Interface mutations in an antibody Fv modelled against a RelE/StbE family toxin

A tryptophan, set in a strand between an arginine and a histidine, marked the centre of the site examined on an addiction module toxin of the RelE/StbE family from Roseococcus. The binder was an antibody Fv. All structures and binding effects described here were predicted by computation, and none was measured.

Target sequence: MSGELPVHWSPAALRDLDGVLAYLTAQNPLAAERLVEEILDASDSLATLAHRGKPGRVPGTREMLTDRPYVLVYRVEEGQGVRVLRLWHAAIIR

Starting Fv: VH: EVQLVQSGAEVKKPGESLNISCKASGYTFTDYLIAWVRQLPGKGLEWMGIIDPEVSFIRYSPSFQGQVTISADKSISTAYLQWRSLKASDSAVYYCARVIPGGIGFDLWGRGTLVTVSS VL: QSVLTQPPSVSGAPGQRVTISCAGSSSNIGLSDTVYWYQQLPGTAPKLLIYGKNNRASGVPDRFSGSKSGTSASLAITGLQAEDEADYYCQSLDYKDGDQIVFGTGTKVTVL

Modelled complex:
Amino acid sequence: MSGELPVHWSPAALRDLDGVLAYLTAQNPLAAERLVEEILDASDSLATLAHRGKPGRVPGTREMLTDRPYVLVYRVEEGQGVRVLRLWHAAIIR
Amino acid sequence: EVQLVQSGAEVKKPGESLNISCKASGYTFTDYLIAWVRQLPGKGLEWMGIIDPEVSFIRYSPSFQGQVTISADKSISTAYLQWRSLKASDSAVYYCARVIPGGIGFDLWGRGTLVTVSS
Amino acid sequence: QSVLTQPPSVSGAPGQRVTISCAGSSSNIGLSDTVYWYQQLPGTAPKLLIYGKNNRASGVPDRFSGSKSGTSASLAITGLQAEDEADYYCQSLDYKDGDQIVFGTGTKVTVL
């Protein structure tokens, strides 16, 4: 039953996550921790559900909504797994 | 220091093309989104669109879709705003601004580029 | 197109408190958990003052504060000083007809 893909965050995506955490922590530290946990759980789900996101605005990417206004932008790379490219505020992509 | 450096003031005639620039320095250009904001003489601020230079994503405000072209050259950390054919109503100050990570506000602004279009 | 409505001008004497309203709707301020405020000194670019619930940007004095109630937001300036004479803009996200960044109409603060 193995079908897990490695999930990697690009340097840009990691900096996006740090920015989101800093932004939300300044406002509500407890909510920030919960949201980051939800984002990481969503990212981890891509190991077995790599196509759960919709086709993205950028060709070759997929987009997955989290429970908050943030969207994971990722690519499924043959032979390498899933690469998270960015974490956008949903308003950016509409 | 961290800054956005915009190209200088322009005096143009209707029908001419124009490309104005916004160069980032002191930070990693591709880590942030860049927005363009128009300010008509004596008026308020209008959001024109944004670009993510890391993944080459561009989104326009509906009011500016088809009116301008937003682009970037990440090899020189520069964003652009372009017109194919200027109108007198395009006379304004144009700002580039950096989007706050995690939000939709702007924490760093260029000094603005004054564009004057008259016959 | 949605717009956030601000009074065109407010004035106060040095040391006084002034407030600037930012009237929105259920599709923008009523749904957003954050409102941004900018100061634009004459002849200069806007500068971020307030973001989030009431977070001041770096270097902004604590006499500037923001608040939000229902579909409206407000910027308060206490201890008004001559250097506060500027234009002030609110900003929110409008969720109607696709999410859009919207600015307020702007308020000129005059120090008497």

Binder residues are prefixed HC (heavy chain) or LC (light chain) and numbered sequentially along each chain; unprefixed residues belong to the target. In the starting model, CDR-H2 covered Trp88 and Arg86, CDR-H3 and the light chain met a helix bearing Tyr23, and CDR-L3 reached Ala91 and Arg94. Each variant was made from, and compared with, the best design so far, termed the working design.

The first mutation was HC Gly103 to Val, at a CDR-H3 position that only grazed Tyr23 and His89. The substitution was predicted to reduce affinity and was not kept. The valine rested against Tyr23, but HC Ile100 lost that ring, HC Pro101 moved from Gly19 to Asp16, and HC Gly102 lost its backbone hydrogen bond to Tyr70. Despite gains elsewhere, the branched side chain seemed to unseat the loop.

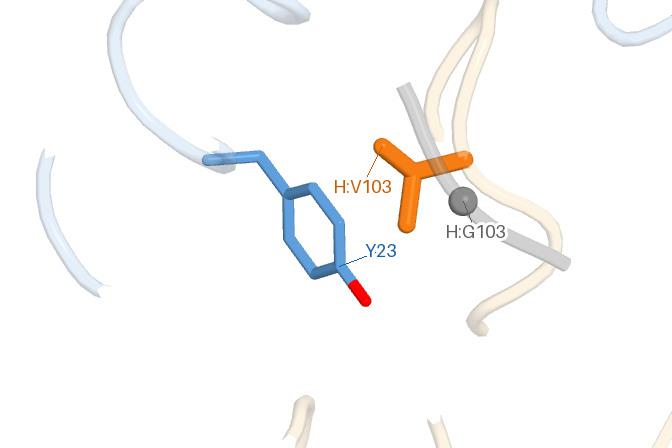
HC Gly103 to Val beside Tyr23, with the old residue in gray, the new in orange and the target in blue. Each close-up shows one of several predicted models, with close polar atoms joined by dashes; only those that persist from model to model count as bonds in the text.

The adjacent HC Gly102, whose backbone bonded to Tyr70, was changed to Asp. This appeared to hurt predicted binding severely, and the mutation was dropped. No reliable pose emerged, but a carboxylate would plausibly be costly to bury so near the target surface.

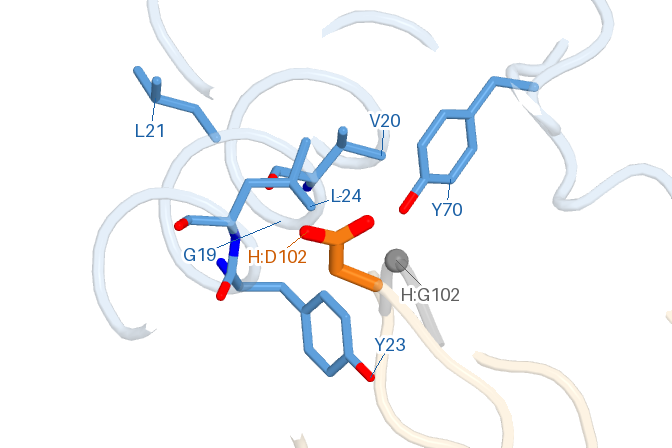
HC Gly102 to Asp, overlaid on the earlier pose near Gly19, Val20, Tyr23 and Tyr70.

In CDR-L1, LC Tyr36, which hydrogen-bonded to Tyr23, was mutated to Val. The variant showed reduced predicted binding and was set aside. Its placement was uncertain, although valine has neither the reach nor the hydroxyl to make that bond.

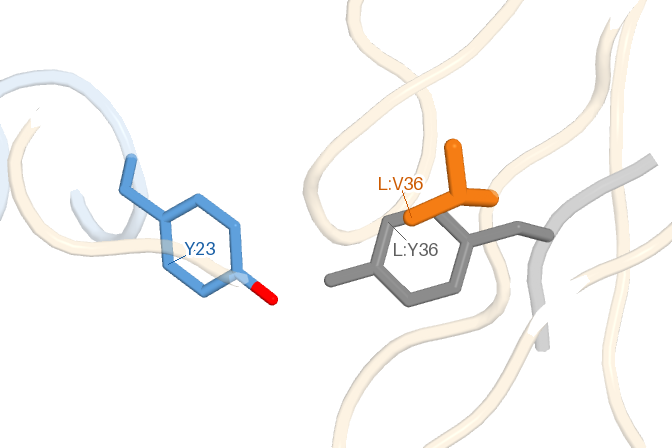
LC Tyr36 to Val, shown with Tyr23.

HC Val55, lying against Val58 and Trp88 from CDR-H2, was replaced by Leu. The binder was predicted to be tighter and became the working design. Leucine kept those partners and also reached Leu85 and Arg86, while HC Glu54 drew away from Ala12 and Arg86. The longer side chain probably filled this largely hydrophobic patch more completely.

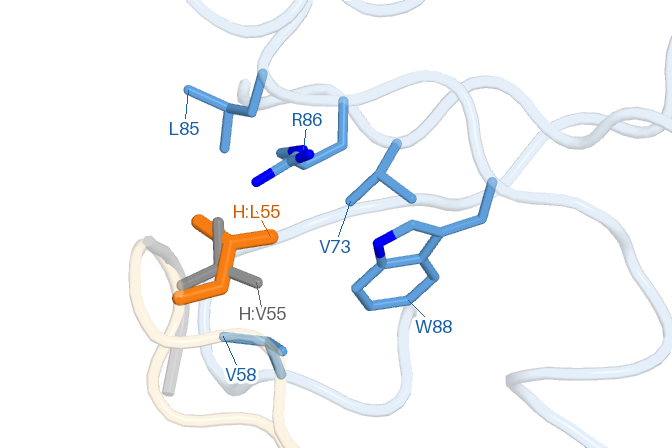
HC Val55 to Leu among Val58, Val73, Leu85, Arg86 and Trp88.

LC Asp99 in CDR-L3, which touched Ala91 and Arg94, was shortened to Ala. With this mutation the binder was expected to hold the target about as firmly, so the working design stood. Alanine kept both contacts, suggesting that the carboxylate added little, although it had formed a salt bridge with Arg94 in the starting model.

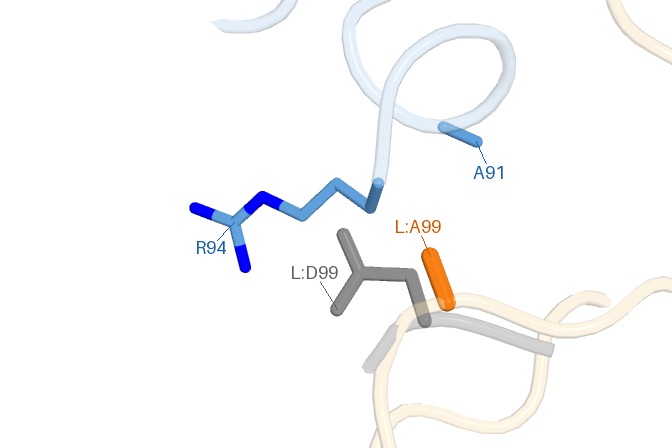
LC Asp99 to Ala beside Ala91 and Arg94.

LC Thr34 in CDR-L1, by now hydrogen-bonded to Tyr23, was changed to Glu. The substitution enhanced computed affinity and was carried forward. Glutamate retained the bond and also lay against Tyr23, so its extra length probably added packing without sacrificing the polar interaction.

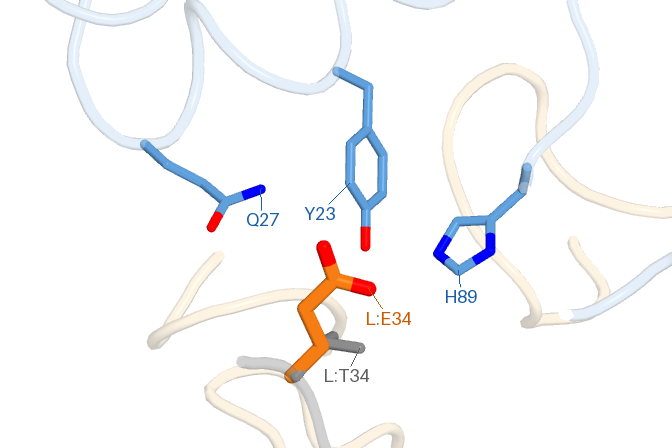
LC Thr34 to Glu near Tyr23, Gln27 and His89.

HC Gly102, still bonded through its backbone to Tyr70, was next mutated to Leu. The change seemed to hurt binding in the model and was discarded. Leucine contacted Val20, Tyr70, Leu87 and Trp88, but the backbone bond disappeared, LC Glu34 and LC Tyr36 lost their bonds to Tyr23, and LC Asn55 left Ala26. Making room for a side chain apparently cost more than the new packing returned.

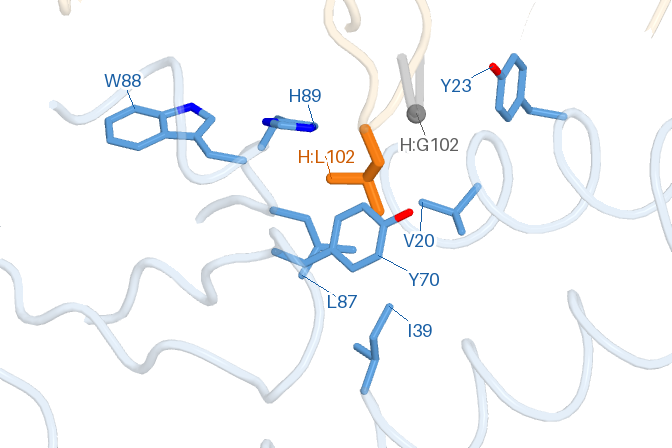
HC Gly102 to Leu among Val20, Tyr23, Tyr70, Leu87 and Trp88.

LC Asp99 to Ala was then retested in the design carrying LC Glu34, where the aspartate still touched Ala91 and Arg94. The variant showed essentially unchanged predicted binding and was not adopted. This time alanine met only Ala91, implying that even the Arg94 contact was dispensable here.

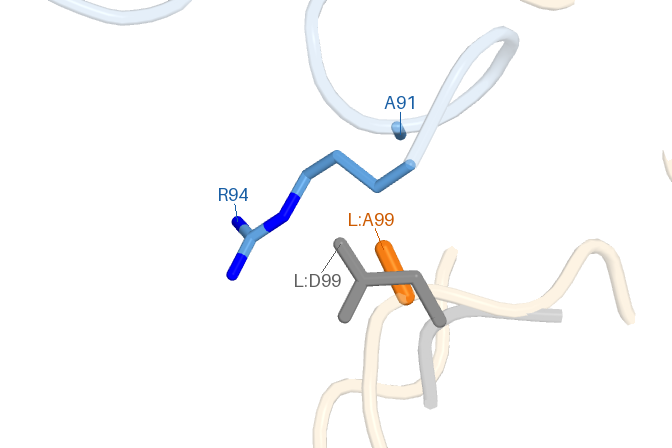
LC Asp99 to Ala in the updated design, with Ala91 and Arg94.

HC Arg59 to Tyr was combined with HC Gly102 to Leu. The arginine had bonded to the Ala91 backbone and lain along Ile93 and Arg94, while the glycine had bonded to Tyr70. The binder was predicted to be far looser than the working design, which was retained. No dependable pose was obtained. HC Leu102 had been less damaging alone, so the tyrosine probably compounded the loss.

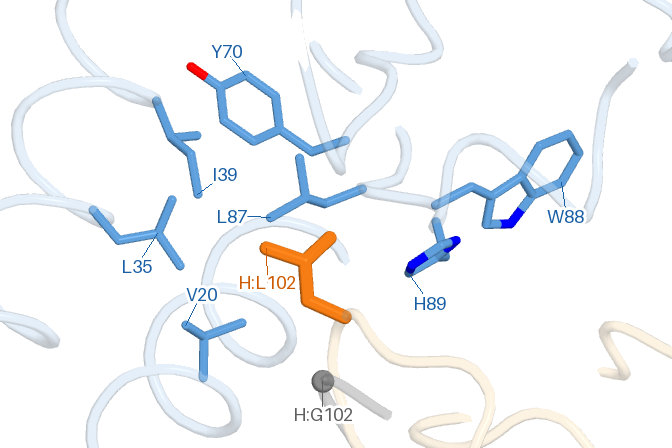
HC Gly102 to Leu in the double variant, near Val20, Tyr70, Leu87 and Trp88.

HC Arg59, with the same contacts, was then changed on its own to Trp. With this mutation the modelled binder held the target less firmly, and arginine was kept. The indole met Trp88, Ile92 and Ile93, but the Ala91 bond and the Arg94 contact were lost, and HC Phe57 left Ile93. A flexible hydrogen-bond donor seemed to suit this exposed backbone better than a rigid ring.

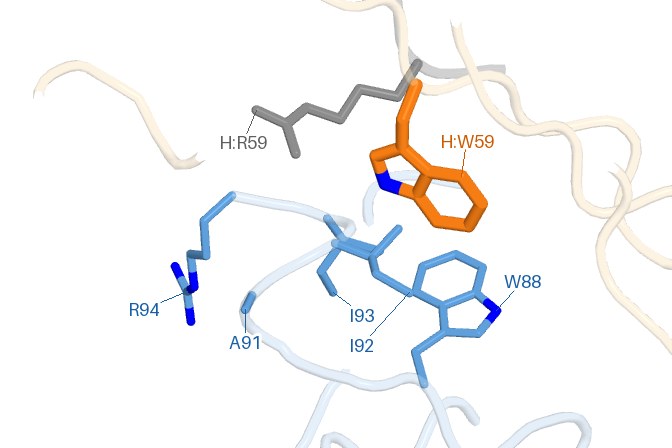
HC Arg59 to Trp beside Trp88 and the stretch from Ala91 to Arg94.

HC Tyr32 in CDR-H1, in only marginal contact with Arg86, was enlarged to Trp. The substitution was neutral with respect to predicted affinity and was not retained. The larger ring remained peripheral, and a salt bridge between LC Asp99 and Arg94 reappeared without evident benefit.

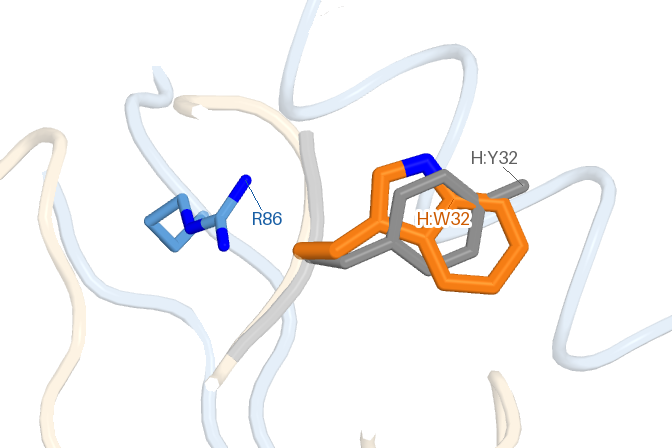
HC Tyr32 to Trp, shown with Arg86.

Another variant paired HC Glu54 to Lys with HC Gly103 to Tyr. The glutamate had merely brushed Arg86, as had the glycine Tyr23 and His89. Together the mutations seemed to hurt computed binding greatly, and both were dropped. The complex could not be modelled with confidence. Repulsion between lysine and Arg86, crowding of CDR-H3, or both could have been responsible.

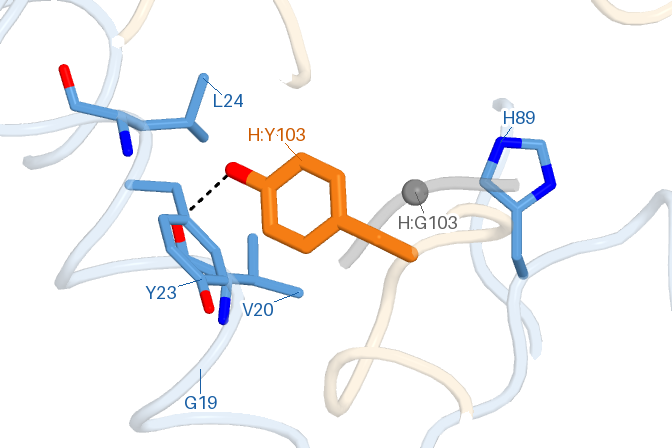
HC Gly103 to Tyr in the double variant, near Gly19, Val20, Tyr23 and His89.

HC Glu54, at the fringe of Arg86, was then changed to Leu, together with LC Val35 to Leu at a CDR-L1 position lacking steady target contact. The variant showed improved predicted binding and became the working design. HC Leu54 settled against Arg86, perhaps along its aliphatic stem, and HC Phe57 gained contact with Ile92. LC Leu35 still made no steady contact, but might have supported its loop, so neither mutation could be credited alone.

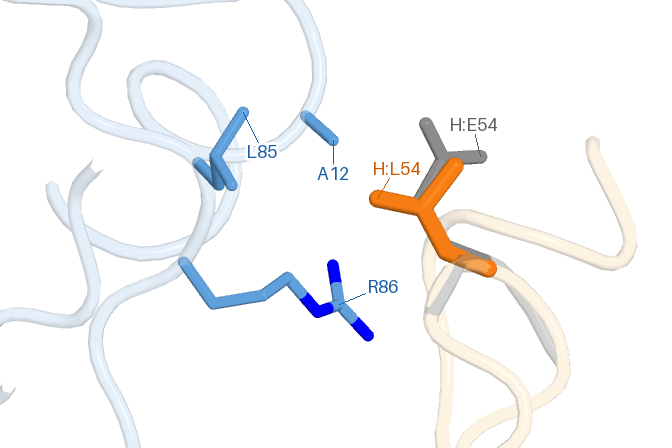
HC Glu54 to Leu beside Ala12, Leu85 and Arg86.

HC Asp52 to Tyr was tested with LC Tyr36 to Asp. The aspartate had formed a salt bridge with Arg86 and a hydrogen bond with Trp88, and the tyrosine had bonded to and rested against Tyr23. The binder was predicted to be much looser, and the pair was rejected. The Fv adopted a different pose, with HC Tyr52 against Leu17, Asp18 and Leu21 and LC Asp36 lacking a steady partner. Removing polar anchors on both sides of the site probably released the original orientation.

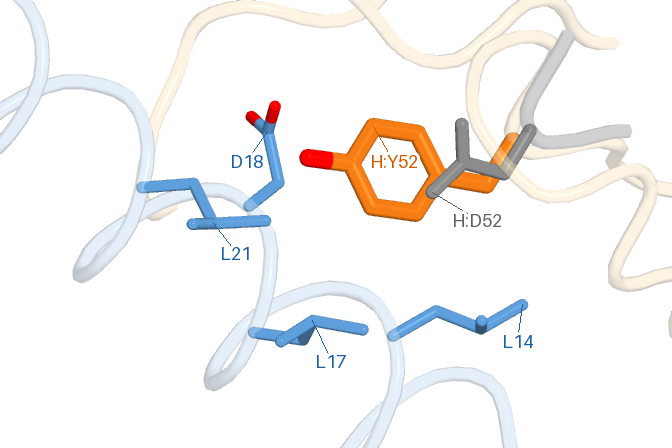
HC Asp52 to Tyr near Leu14, Leu17, Asp18 and Leu21, with the old binder overlaid on the new pose.

HC Gly102 to Pro was combined with LC Asp99 to Val, altering the residue bonded to Tyr70 and the one touching Ala91 and Arg94. With these mutations the binder was expected to hold the target less firmly, and neither was kept. Valine preserved the aspartate's contacts. Proline met Gly19, Val20 and Tyr70 without the backbone bond, while HC Ile100 left Tyr23 and HC Pro101 left Gly19. Given the earlier tolerance at LC position 99, proline was the likelier cause.

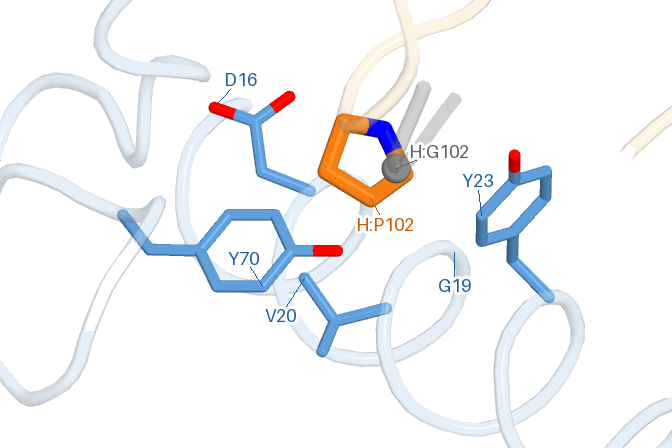
HC Gly102 to Pro among Asp16, Gly19, Val20, Tyr23 and Tyr70.

HC Ile104 to Tyr was made alongside LC Glu34 to Val. Both original residues lay against His89, and the glutamate now hydrogen-bonded to His89 as well as Tyr23. The double substitution sharply reduced predicted affinity and was discarded. The tyrosine turned to Ile92, which HC Phe57 lost, and the valine touched Tyr23 without bonding. Although HC Arg59 gained contacts, both mutated residues had abandoned His89, which may explain the result without apportioning it.

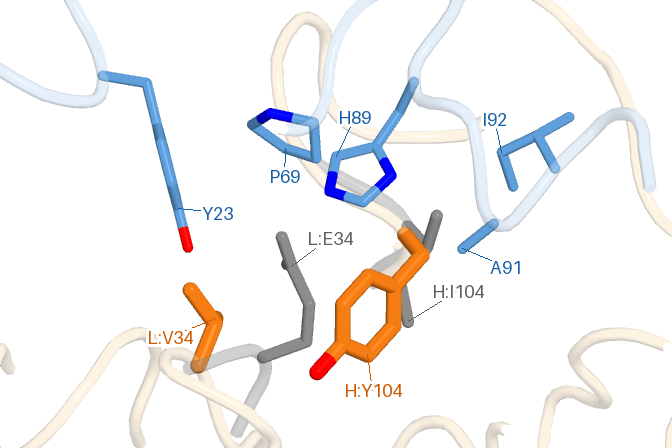
HC Ile104 to Tyr and LC Glu34 to Val around Tyr23, His89, Ala91 and Ile92.

LC Asp99, still touching Ala91 and Arg94, was changed to Asn. This seemed not to matter for predicted binding, and aspartate remained. The amide contacted only Ala91, again suggesting that the charge was unnecessary.

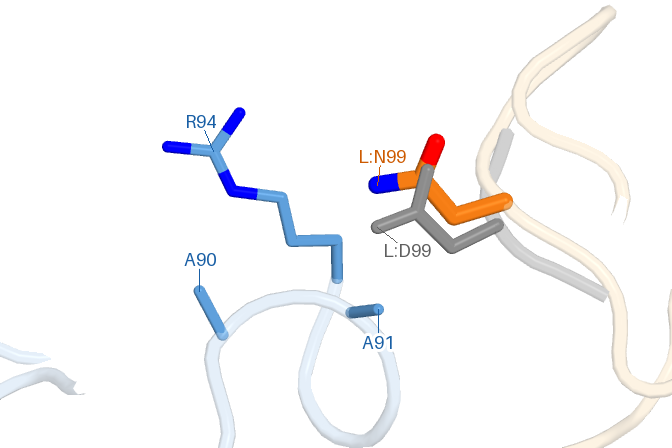
LC Asp99 to Asn near Ala90, Ala91 and Arg94.

HC Leu55 to Arg was paired with LC Gly52 to Leu. The original leucine had nestled against Val58, Arg86 and Trp88, whereas the CDR-L2 glycine only skimmed Tyr23 and Gln27. The variant showed greatly reduced predicted binding and was not kept. No trustworthy pose was found. Arginine would bring positive charge into a hydrophobic patch beside Arg86, though added bulk near Tyr23 could also have contributed.

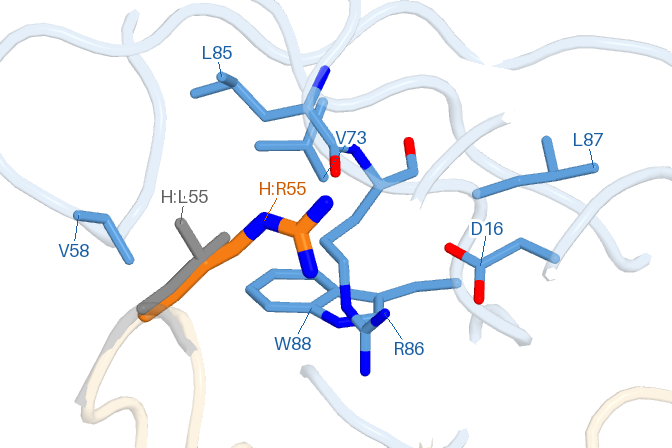
HC Leu55 to Arg, overlaid on the earlier pose near Val58, Leu85, Arg86 and Trp88.

The best design overall therefore carried HC Glu54 to Leu, HC Val55 to Leu, LC Thr34 to Glu and LC Val35 to Leu. Its interface was modelled with confidence, and it was predicted to bind far better than the starting Fv.

Final Fv: VH: EVQLVQSGAEVKKPGESLNISCKASGYTFTDYLIAWVRQLPGKGLEWMGIIDPLLSFIRYSPSFQGQVTISADKSISTAYLQWRSLKASDSAVYYCARVIPGGIGFDLWGRGTLVTVSS VL: QSVLTQPPSVSGAPGQRVTISCAGSSSNIGLSDELYWYQQLPGTAPKLLIYGKNNRASGVPDRFSGSKSGTSASLAITGLQAEDEADYYCQSLDYKDGDQIVFGTGTKVTVL

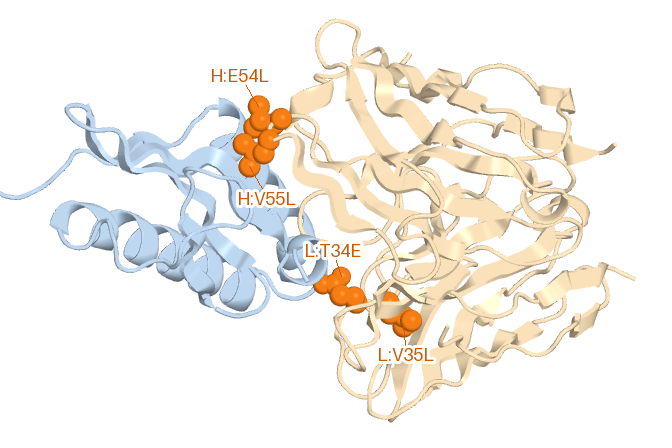
The final complex, with the target in pale blue, the binder in pale orange and side chains that differ from the start as orange spheres.

Taken together, the predictions favoured hydrophobic cover around Val58, Arg86 and Trp88, supplied by HC Leu55, the unvaried HC Phe57 and possibly HC Leu54, with HC Asp52 as a polar partner for Arg86 and Trp88. Around Tyr23 and His89 they favoured side chains able both to pack and to hydrogen-bond, namely LC Glu34 and LC Tyr36, with HC Ile104 alongside. The Ala91 backbone was best served by the long donor HC Arg59, and CDR-H3 by glycines at HC positions 102 and 103, which probably allowed its close approach to Tyr70. LC position 99 and HC position 32 tolerated change without predicted gain. The models argued against side chains on those glycines, aromatic rings at HC position 59, loss of the polar anchors and, on the weaker evidence of paired mutations, positive charge near Arg86.